# Mutating a minibinder against ribosomal protein uS7

The starting design is an 86-residue minibinder that lays two helices and their connecting loop against small ribosomal subunit protein uS7 from a Planctomycetota bacterium.

Target sequence: MPHNHDNQPKPESIDEADQAAVTVNEDGSITIAQSGEVAKAPPAQQWTGIDLKPDARFGSMLASKFINCLMYDGKKATAECVFYAAMDQIADKMKADPLPIFEQALENVKPLVEVRSKRIGGANYQVPVEVNRKRQQTLAIRWILEAVRTRKGRPTAEKLAQELVDCYNKTGSTIQKRENTHRMAEANKAFAHFA

Starting binder: SLKMKMIRAGQAMDLIGYAAKELEIIDDHQMFIEQYEEEKKNAKNPFEKEDAQDQINLHEYKKEAAIRLFRRIRRAYRMVMKKLLS

Predicted complex (target, then binder):
């Protein structure tokens, strides 16, 4: 059904979906469309174009992503050596296949919610924001690597192995960071509508 | 009629409130965009950079949607005021 004849054109064109976004009814009520009635689709998640192949030892995409995040200055072979040495140490410490331990360690660290700072009327508030699955994985990897990079005085592979075992056992600084984040989000849940 | 003028006045007041709400939403998304831009600037690898950019894109989309809704509320307010004052 054409509706354009009742609307004056404006410098920016307005289609019929945009006009239906706010309706003023004769009974005095006002109907405001949900965001799903706006003509524009939500943005697709960005694709980096990174051609990620499974890691050579375990065939794991997660391990492959972790190795790439561990890498400095394009030195993938060095990052692989560090990661696989850490996996060997995990296997020795735990007397078990290190791949399921690595996978569970990352899962244990994934946050479901985070807090963002927001300024309202001169005061700062910590506002809880839900975390999607892709960001959960990215944050988990980042937090583990930050914990490893902060430690001093030991080979990186040893630090990584210990951090992953700690995460698996739900102990250590990375798990504490997740739990503190969740505690802060719960304490501030009254501010969730600001997100 | 007088009854219709009272209805239009109530509608105008409601639309002012809805417009103010959308302006707050726009400001909120702009603030989050700025925080994720800083996160992107400090990213240590391309996956962190991609993730920050995804958040920026989401908040830009939500900000643009709020701007479009604000414009529609403003248009509806002008139409109600025209009828009220005619």
């Amino acid at each position: 059904m054409p509706h354009n004849h009742d609307n004056q054109p404006k410098p920016e064109s307005i289609d019929e979906a945009d006009q239906a976004a706010v309706t003023v009814n004769e009974d005095g009520s006002i109907t405001i469309a949900q965001s799903g009635e706006v003509a524009k689709a939500p943005p697709a998640q960005q694709w980096t174009g990174i051609d990620l192949k499974p890691d050579a030892r375990f065939g794991s995409m997660l391990a492959s992503k972790f190795i790439n995040c561990l890498m400095y200055d394009g030195k993938k072979a060095t990052a692989e050596c560090v990661f696989y040495a850490a996996m060997d140490q995990i296997a020795d410490k735990m007397k078990a296949d290190p791949l399921p331990i690595f996978e569970q360690a990352l899962e244990n660290v994934k946050p479901l919610v985070e807090v963002r700072s927001k300024r309202i009327g001169g005061a700062n508030y910590q506002v809880p924001v839900e975390v999607n699955r892709k960001r959960q994985q990215t944050l988990a990897i980042r937090w583990i690597l930050e914990a490893v990079r902060t430690r001093k005085g030991r080979p990186t592979a040893e630090k990584l192995a210990q951090e992953l075992v700690d995460c698996y056992n739900k102990t250590g600084s990375t798990i504490q960071k997740r739990e503190n984040t969740h505690r802060m989000a719960e304490a501030n849940k009254a501010f969730a509508h600001f997100a | 009629s007088l009854k219709m003028k009272m209805i239009r006045a109530g509608q105008a007041m409601d639309l002012i409130g809805y417009a103010a709400k959308e302006l707050e939403i726009i400001d909120d998304h702009q603030m989050f965009i700025e925080q994720y831009e800083e996160e992107k600037k400090n990213a240590k690898n391309p996956f962190e950079k991609e993730d920050a950019q995804d958040q920026i894109n989401l908040h830009e989309y939500k900000k643009e949607a709020a701007i479009r809704l604000f414009r529609r509320i403003r248009r509806a307010y002008r139409m109600v005021m025209k009828k009220l004052l005619s």

The binder's acidic residues meet target R116, K118, K134, R135 and R142. Binder F47 nestles among target I50, L52, K65 and C69, while binder L15, Y18 and L69 cover a hydrophobic strand carrying target I30 and I32. All structures here are computed, so every effect on binding is a prediction rather than a measurement.

1. What does K49R/L69M do in helix 2? Predicted affinity is about the same, and the start remains the running best. Methionine touches target I32 as leucine does, and neither lysine nor arginine at position 49 keeps hold of the target.

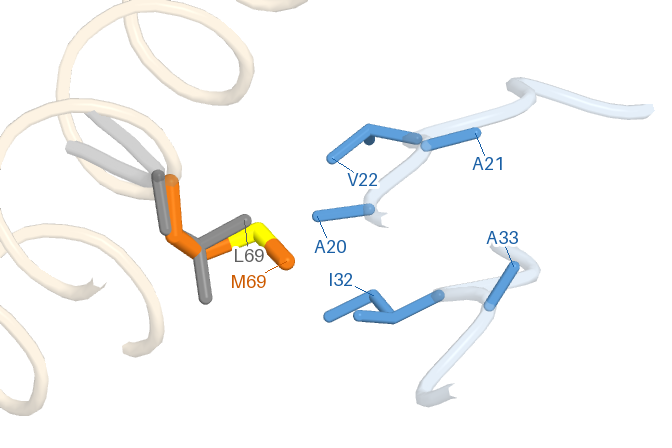
L69M near target V22 and I32, with the old side chain gray, the new one orange and target residues blue. Each close-up shows one of several predicted models, with close polar atoms joined by dashes; the description keeps to bonds found in a majority of the models.

2. How does M31E/F32E fare in helix 1? The predicted effect is strongly negative. The original side chains rest against target K118 and R116, respectively, but the mutant cannot be placed reliably. Nonpolar contact may matter more here than additional negative charge.

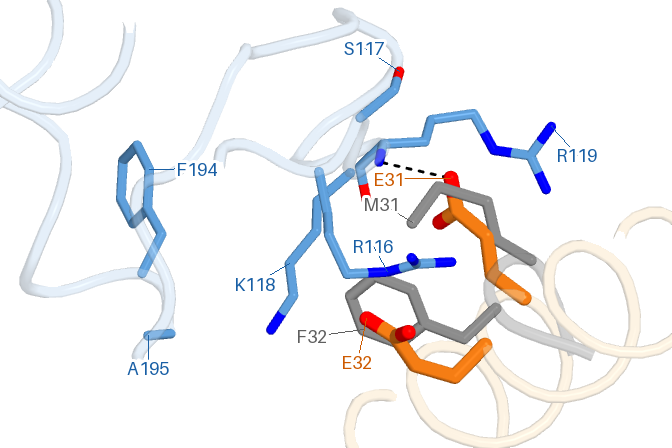
M31E/F32E beside target R116, K118 and R119.

3. What about R72Y/I73M, late in helix 2? It is expected to reduce affinity. Tyrosine hydrogen-bonds to the backbone of target Q19 but gives up arginine's salt bridge to target D18, a possible cost. Binder M73 reaches target I32, while binder L69 loses that contact.

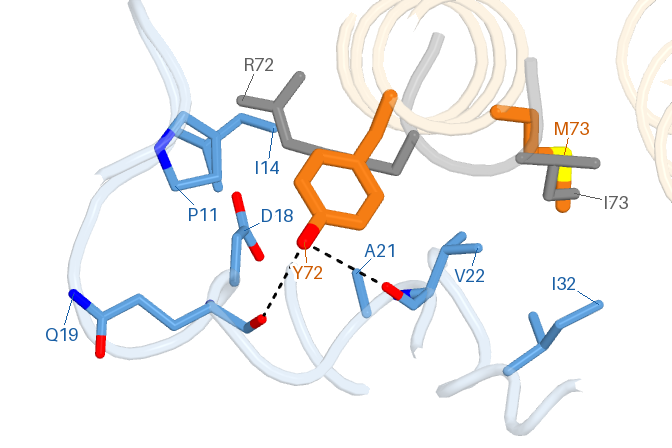
R72Y/I73M with target D18, Q19, V22 and I32.

4. Does N45H, in the loop, change anything? Yes, its predicted effect is negative. Asparagine sits against target C69. The bulkier ring may fit poorly, but without a dependable model of the complex, the cause stays open.

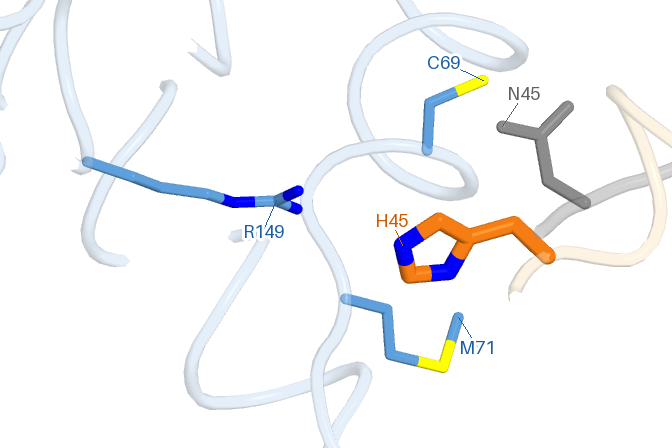
N45H near target C69 and M71.

5. What happens when F47W/L69Y enlarges two helix 2 side chains? Expected affinity falls sharply. Phenylalanine occupies the site around target I50 and L52, and leucine touches target I32. Either replacement could cause crowding, though the mutant's placement is too uncertain to tell.

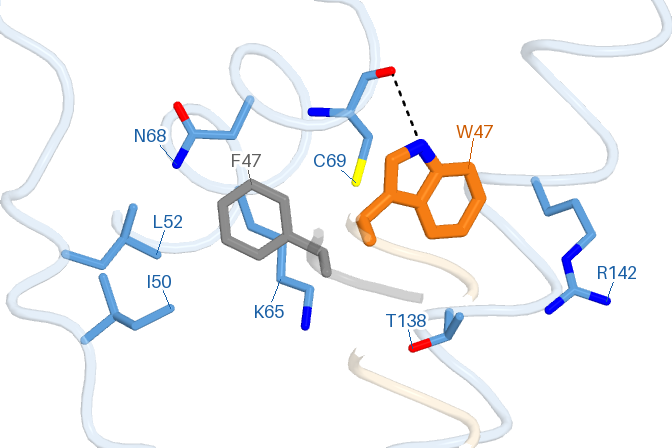
F47W among target I50, L52, K65 and C69.

6. How does D14K/Y36F play out in helix 1? It is expected to enhance affinity and becomes the running best. Lysine lies against target I30, which aspartate only grazes. Phenylalanine keeps tyrosine's contact with target R116 and adds target R135. Better nonpolar packing at either position could be responsible.

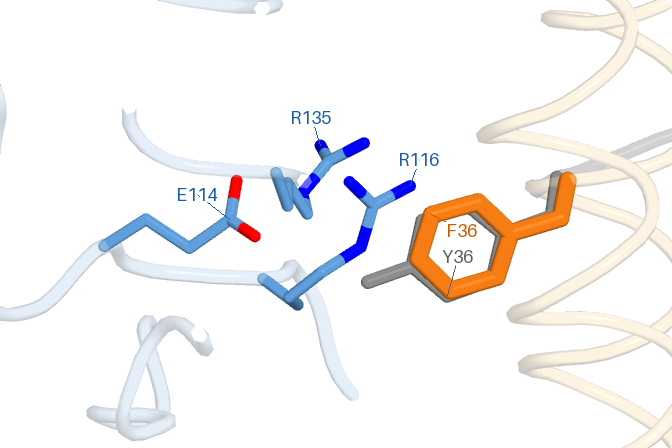
Y36F beside target R116 and R135.

7. What follows from E39W in helix 1? A large negative effect is predicted. In the starting complex, glutamate forms salt bridges with target R116, R135 and R142. The mutant has no trustworthy binding arrangement, plausibly because a bulky, neutral ring cannot balance that cluster of charges.

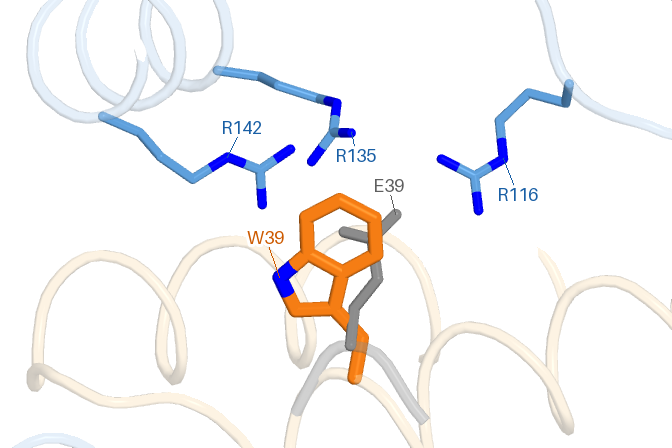
E39W laid onto the earlier design's pose, with target R116, R135 and R142.

8. Does E24L, also in helix 1, make a difference? The predicted effect is roughly neutral, so it is not kept. Neither glutamate nor leucine engages the target consistently in this design.

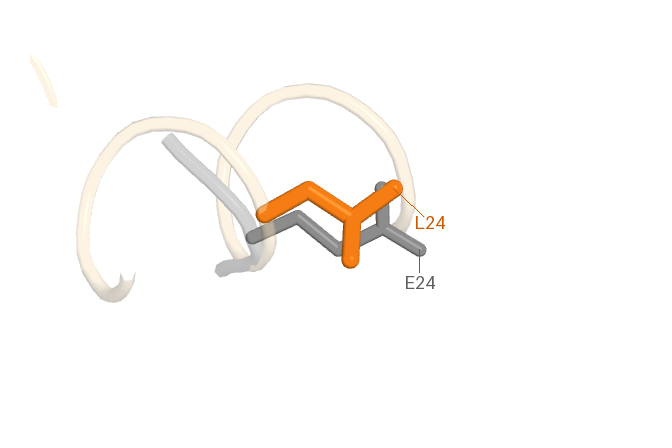
E24L, with no target residue close enough to draw.

9. What comes of D28T/K49R, one mutation in each helix? The predicted effect is positive, and both join the running best. Threonine replaces a salt bridge to target K118 with a hydrogen bond, and also touches target F194 and bonds to its backbone. Elsewhere, binder E48 gains a salt bridge to target R142. Binder R49 has no lasting contact, so threonine seems the likelier contributor, though it is not tested alone.

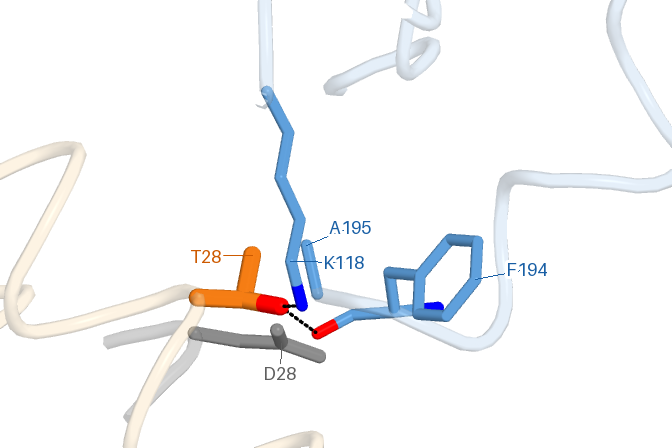
D28T with target K118, F194 and A195.

10. How does L15Y/E48Q, again spanning both helices, compare? This mutant is expected to reduce affinity. Tyrosine adds target I32 to leucine's contact with target I30, but binder Q11 loses its hold around target V24. Glutamine stays against target R142 without the salt bridge. Either loss could matter.

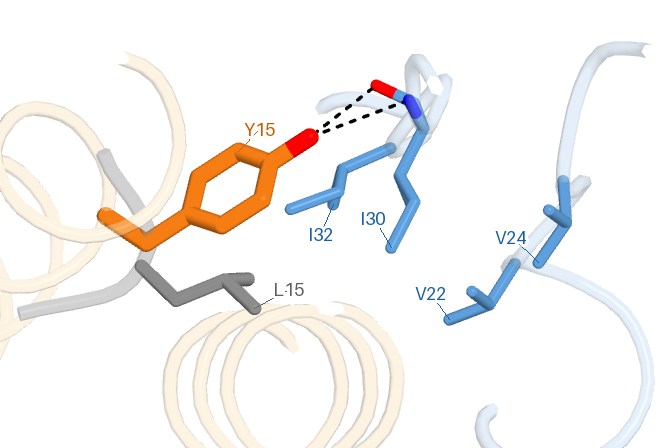
L15Y near target V24, I30 and I32.

11. And M79L, near the end of helix 2? Predicted affinity hardly moves, and methionine stays. Neither side chain makes a persistent contact with the target.

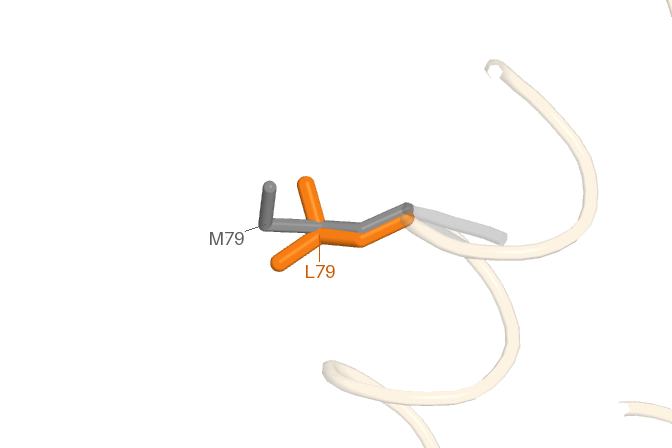
M79L, with no target residue within drawing range.

12. What does N45K/E50V do to the loop and helix 2? Its predicted effect is negative. Lysine trades packing against target C69 for hydrogen bonds to the backbone of target C69 and M71. Valine loses glutamate's packing and its salt bridge to target K134, which may outweigh the new bonds.

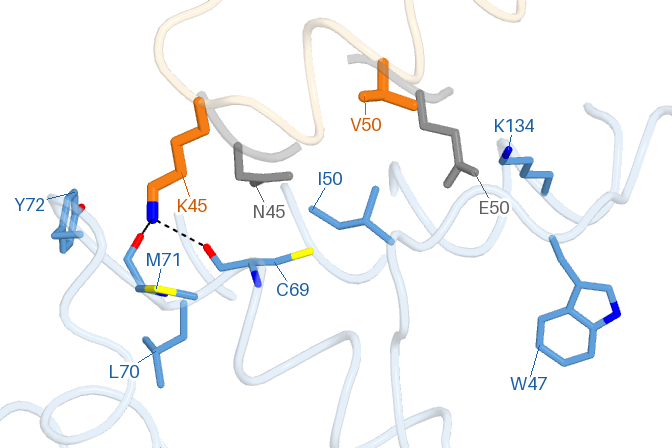
N45K/E50V with target C69, M71, Y72 and K134.

13. What if Y18L removes a ring from helix 1? Little change in affinity is predicted, and the running best stands. Tyrosine spans target I30 and I32, whereas leucine reaches only the latter. A smaller hydrophobic group may suffice, or new polar contacts elsewhere may compensate.

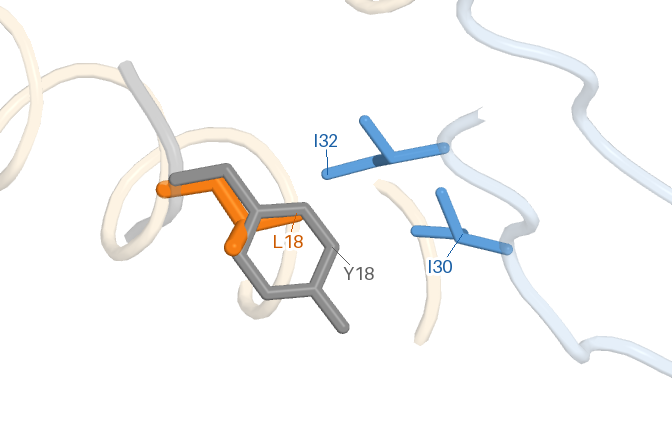
Y18L beside target I30 and I32.

14. How does M31Q fare in helix 1? It is expected to enhance affinity and is carried forward. Glutamine preserves methionine's packing against target K118 and R119 and adds a hydrogen bond to the latter's backbone. Similar reach with a polar tip probably explains the gain.

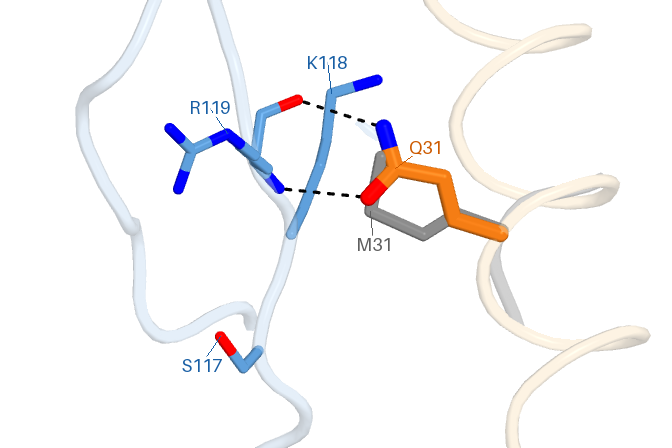
M31Q alongside target S117, K118 and R119.

15. What is the effect of L15V/D27F in the same helix? The prediction is negative. Phenylalanine removes aspartate's salt bridge to target K118 and finds no stable partner. Valine still touches target I30, but binder Q11 and K14 lose contacts nearby, so both mutations are suspects.

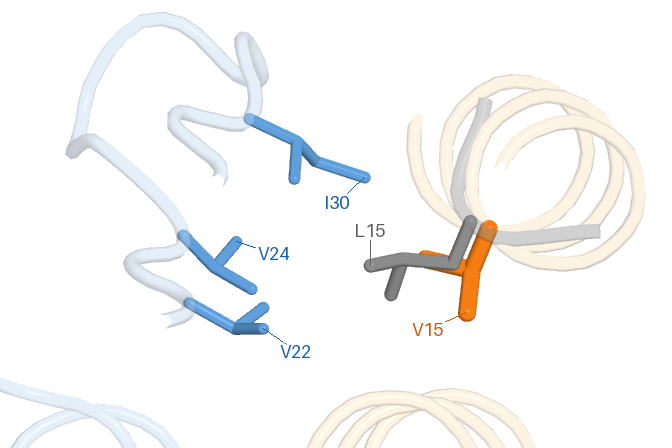
L15V near target V22, V24 and I30.

16. Does E48D/Y61F shift the balance in helix 2? The predicted effect is about neutral, and neither mutation is kept. Aspartate retains the salt bridge to target R142, and phenylalanine still lies along target A41, P42 and P43. Keeping the charge and the ring appears sufficient.

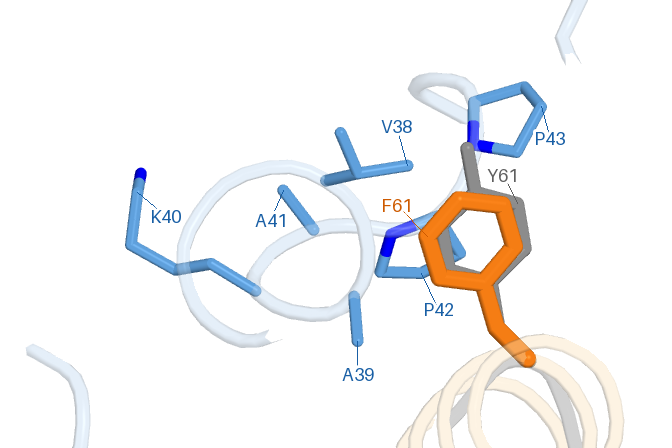
Y61F beside target K40, A41, P42 and P43.

17. What happens when Q55E adds a charge to helix 2? It is expected to reduce affinity greatly. Glutamate keeps glutamine's contact with target R135 and adds a hydrogen bond to target N132, so local contacts do not explain the drop. Farther away, binder D27 loses its salt bridge to target K118.

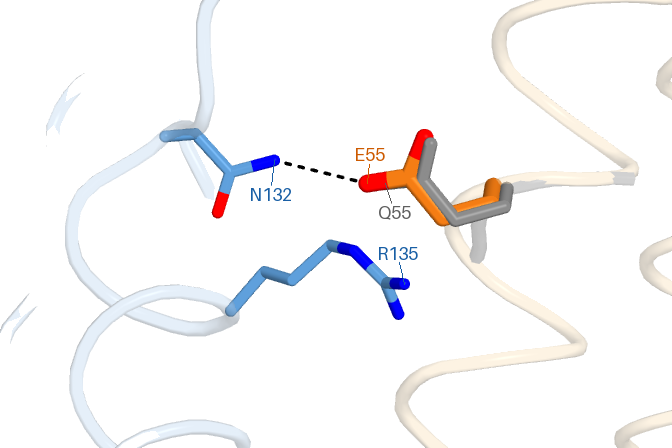
Q55E with target N132 and R135.

18. How does T28D/Q31D, placing two aspartates in helix 1, turn out? The predicted effect is strongly negative. Binder D28 regains its salt bridge to target K118 but lets go of target F194 and A195. Binder D31 keeps the backbone bond to target R119 without glutamine's packing. Binder E24 also loses target K118, suggesting that the acids compete for one lysine.

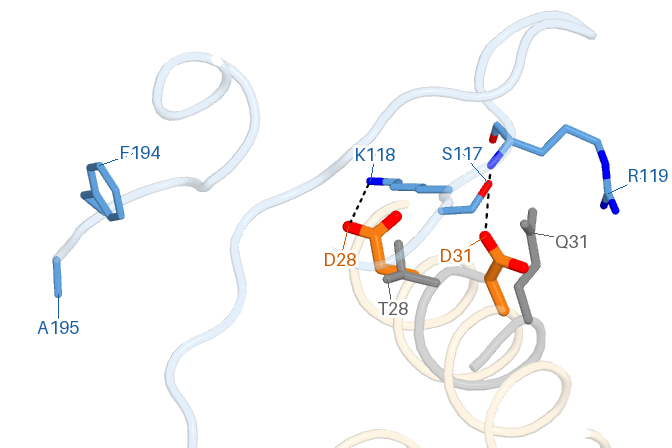
T28D/Q31D with target K118, R119, F194 and A195.

The best design overall is mutant 14, which carries D14K/D28T/M31Q/Y36F/K49R and is predicted to bind far better than the start, with a confidently modeled interface.

Final binder: SLKMKMIRAGQAMKLIGYAAKELEIIDTHQQFIEQFEEEKKNAKNPFEREDAQDQINLHEYKKEAAIRLFRRIRRAYRMVMKKLLS

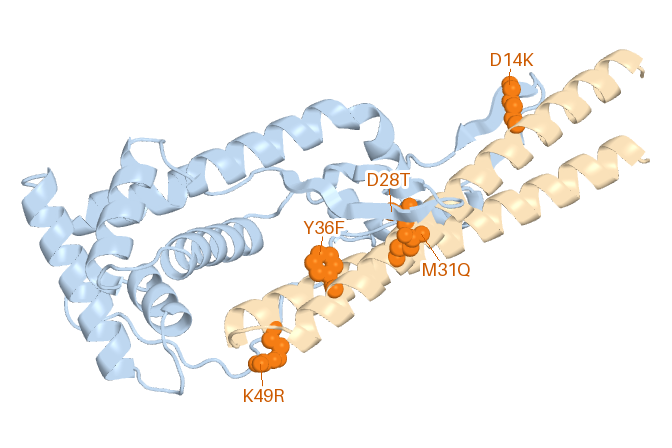
The final complex, with the target pale blue, the binder pale orange and side chains that differ from the start as orange spheres.

Against this target, the predictions favor carefully placed acids: binder E39 facing target R116, glutamate or aspartate at position 48 facing target R142, and probably binder D27 and E50 facing target K118 and K134. Binder D51 and D54 form salt bridges too, but are untested. Near target K118, R119 and F194, the preference is for neutral side chains that both pack and hydrogen-bond, as binder T28 and Q31 do.

The favored binder also keeps phenylalanines at 32, 36 and 47, hydrophobic residues at 15, 18 and 69, a ring at 61, asparagine at 45 and arginine at 72, though much of that evidence comes from paired mutations. The predictions argue against tryptophan at 39, enlarging 47 and 69 together, glutamate at 55, and paired acids at 28/31 or 31/32. Even on this basic surface, more negative charge can lower predicted affinity.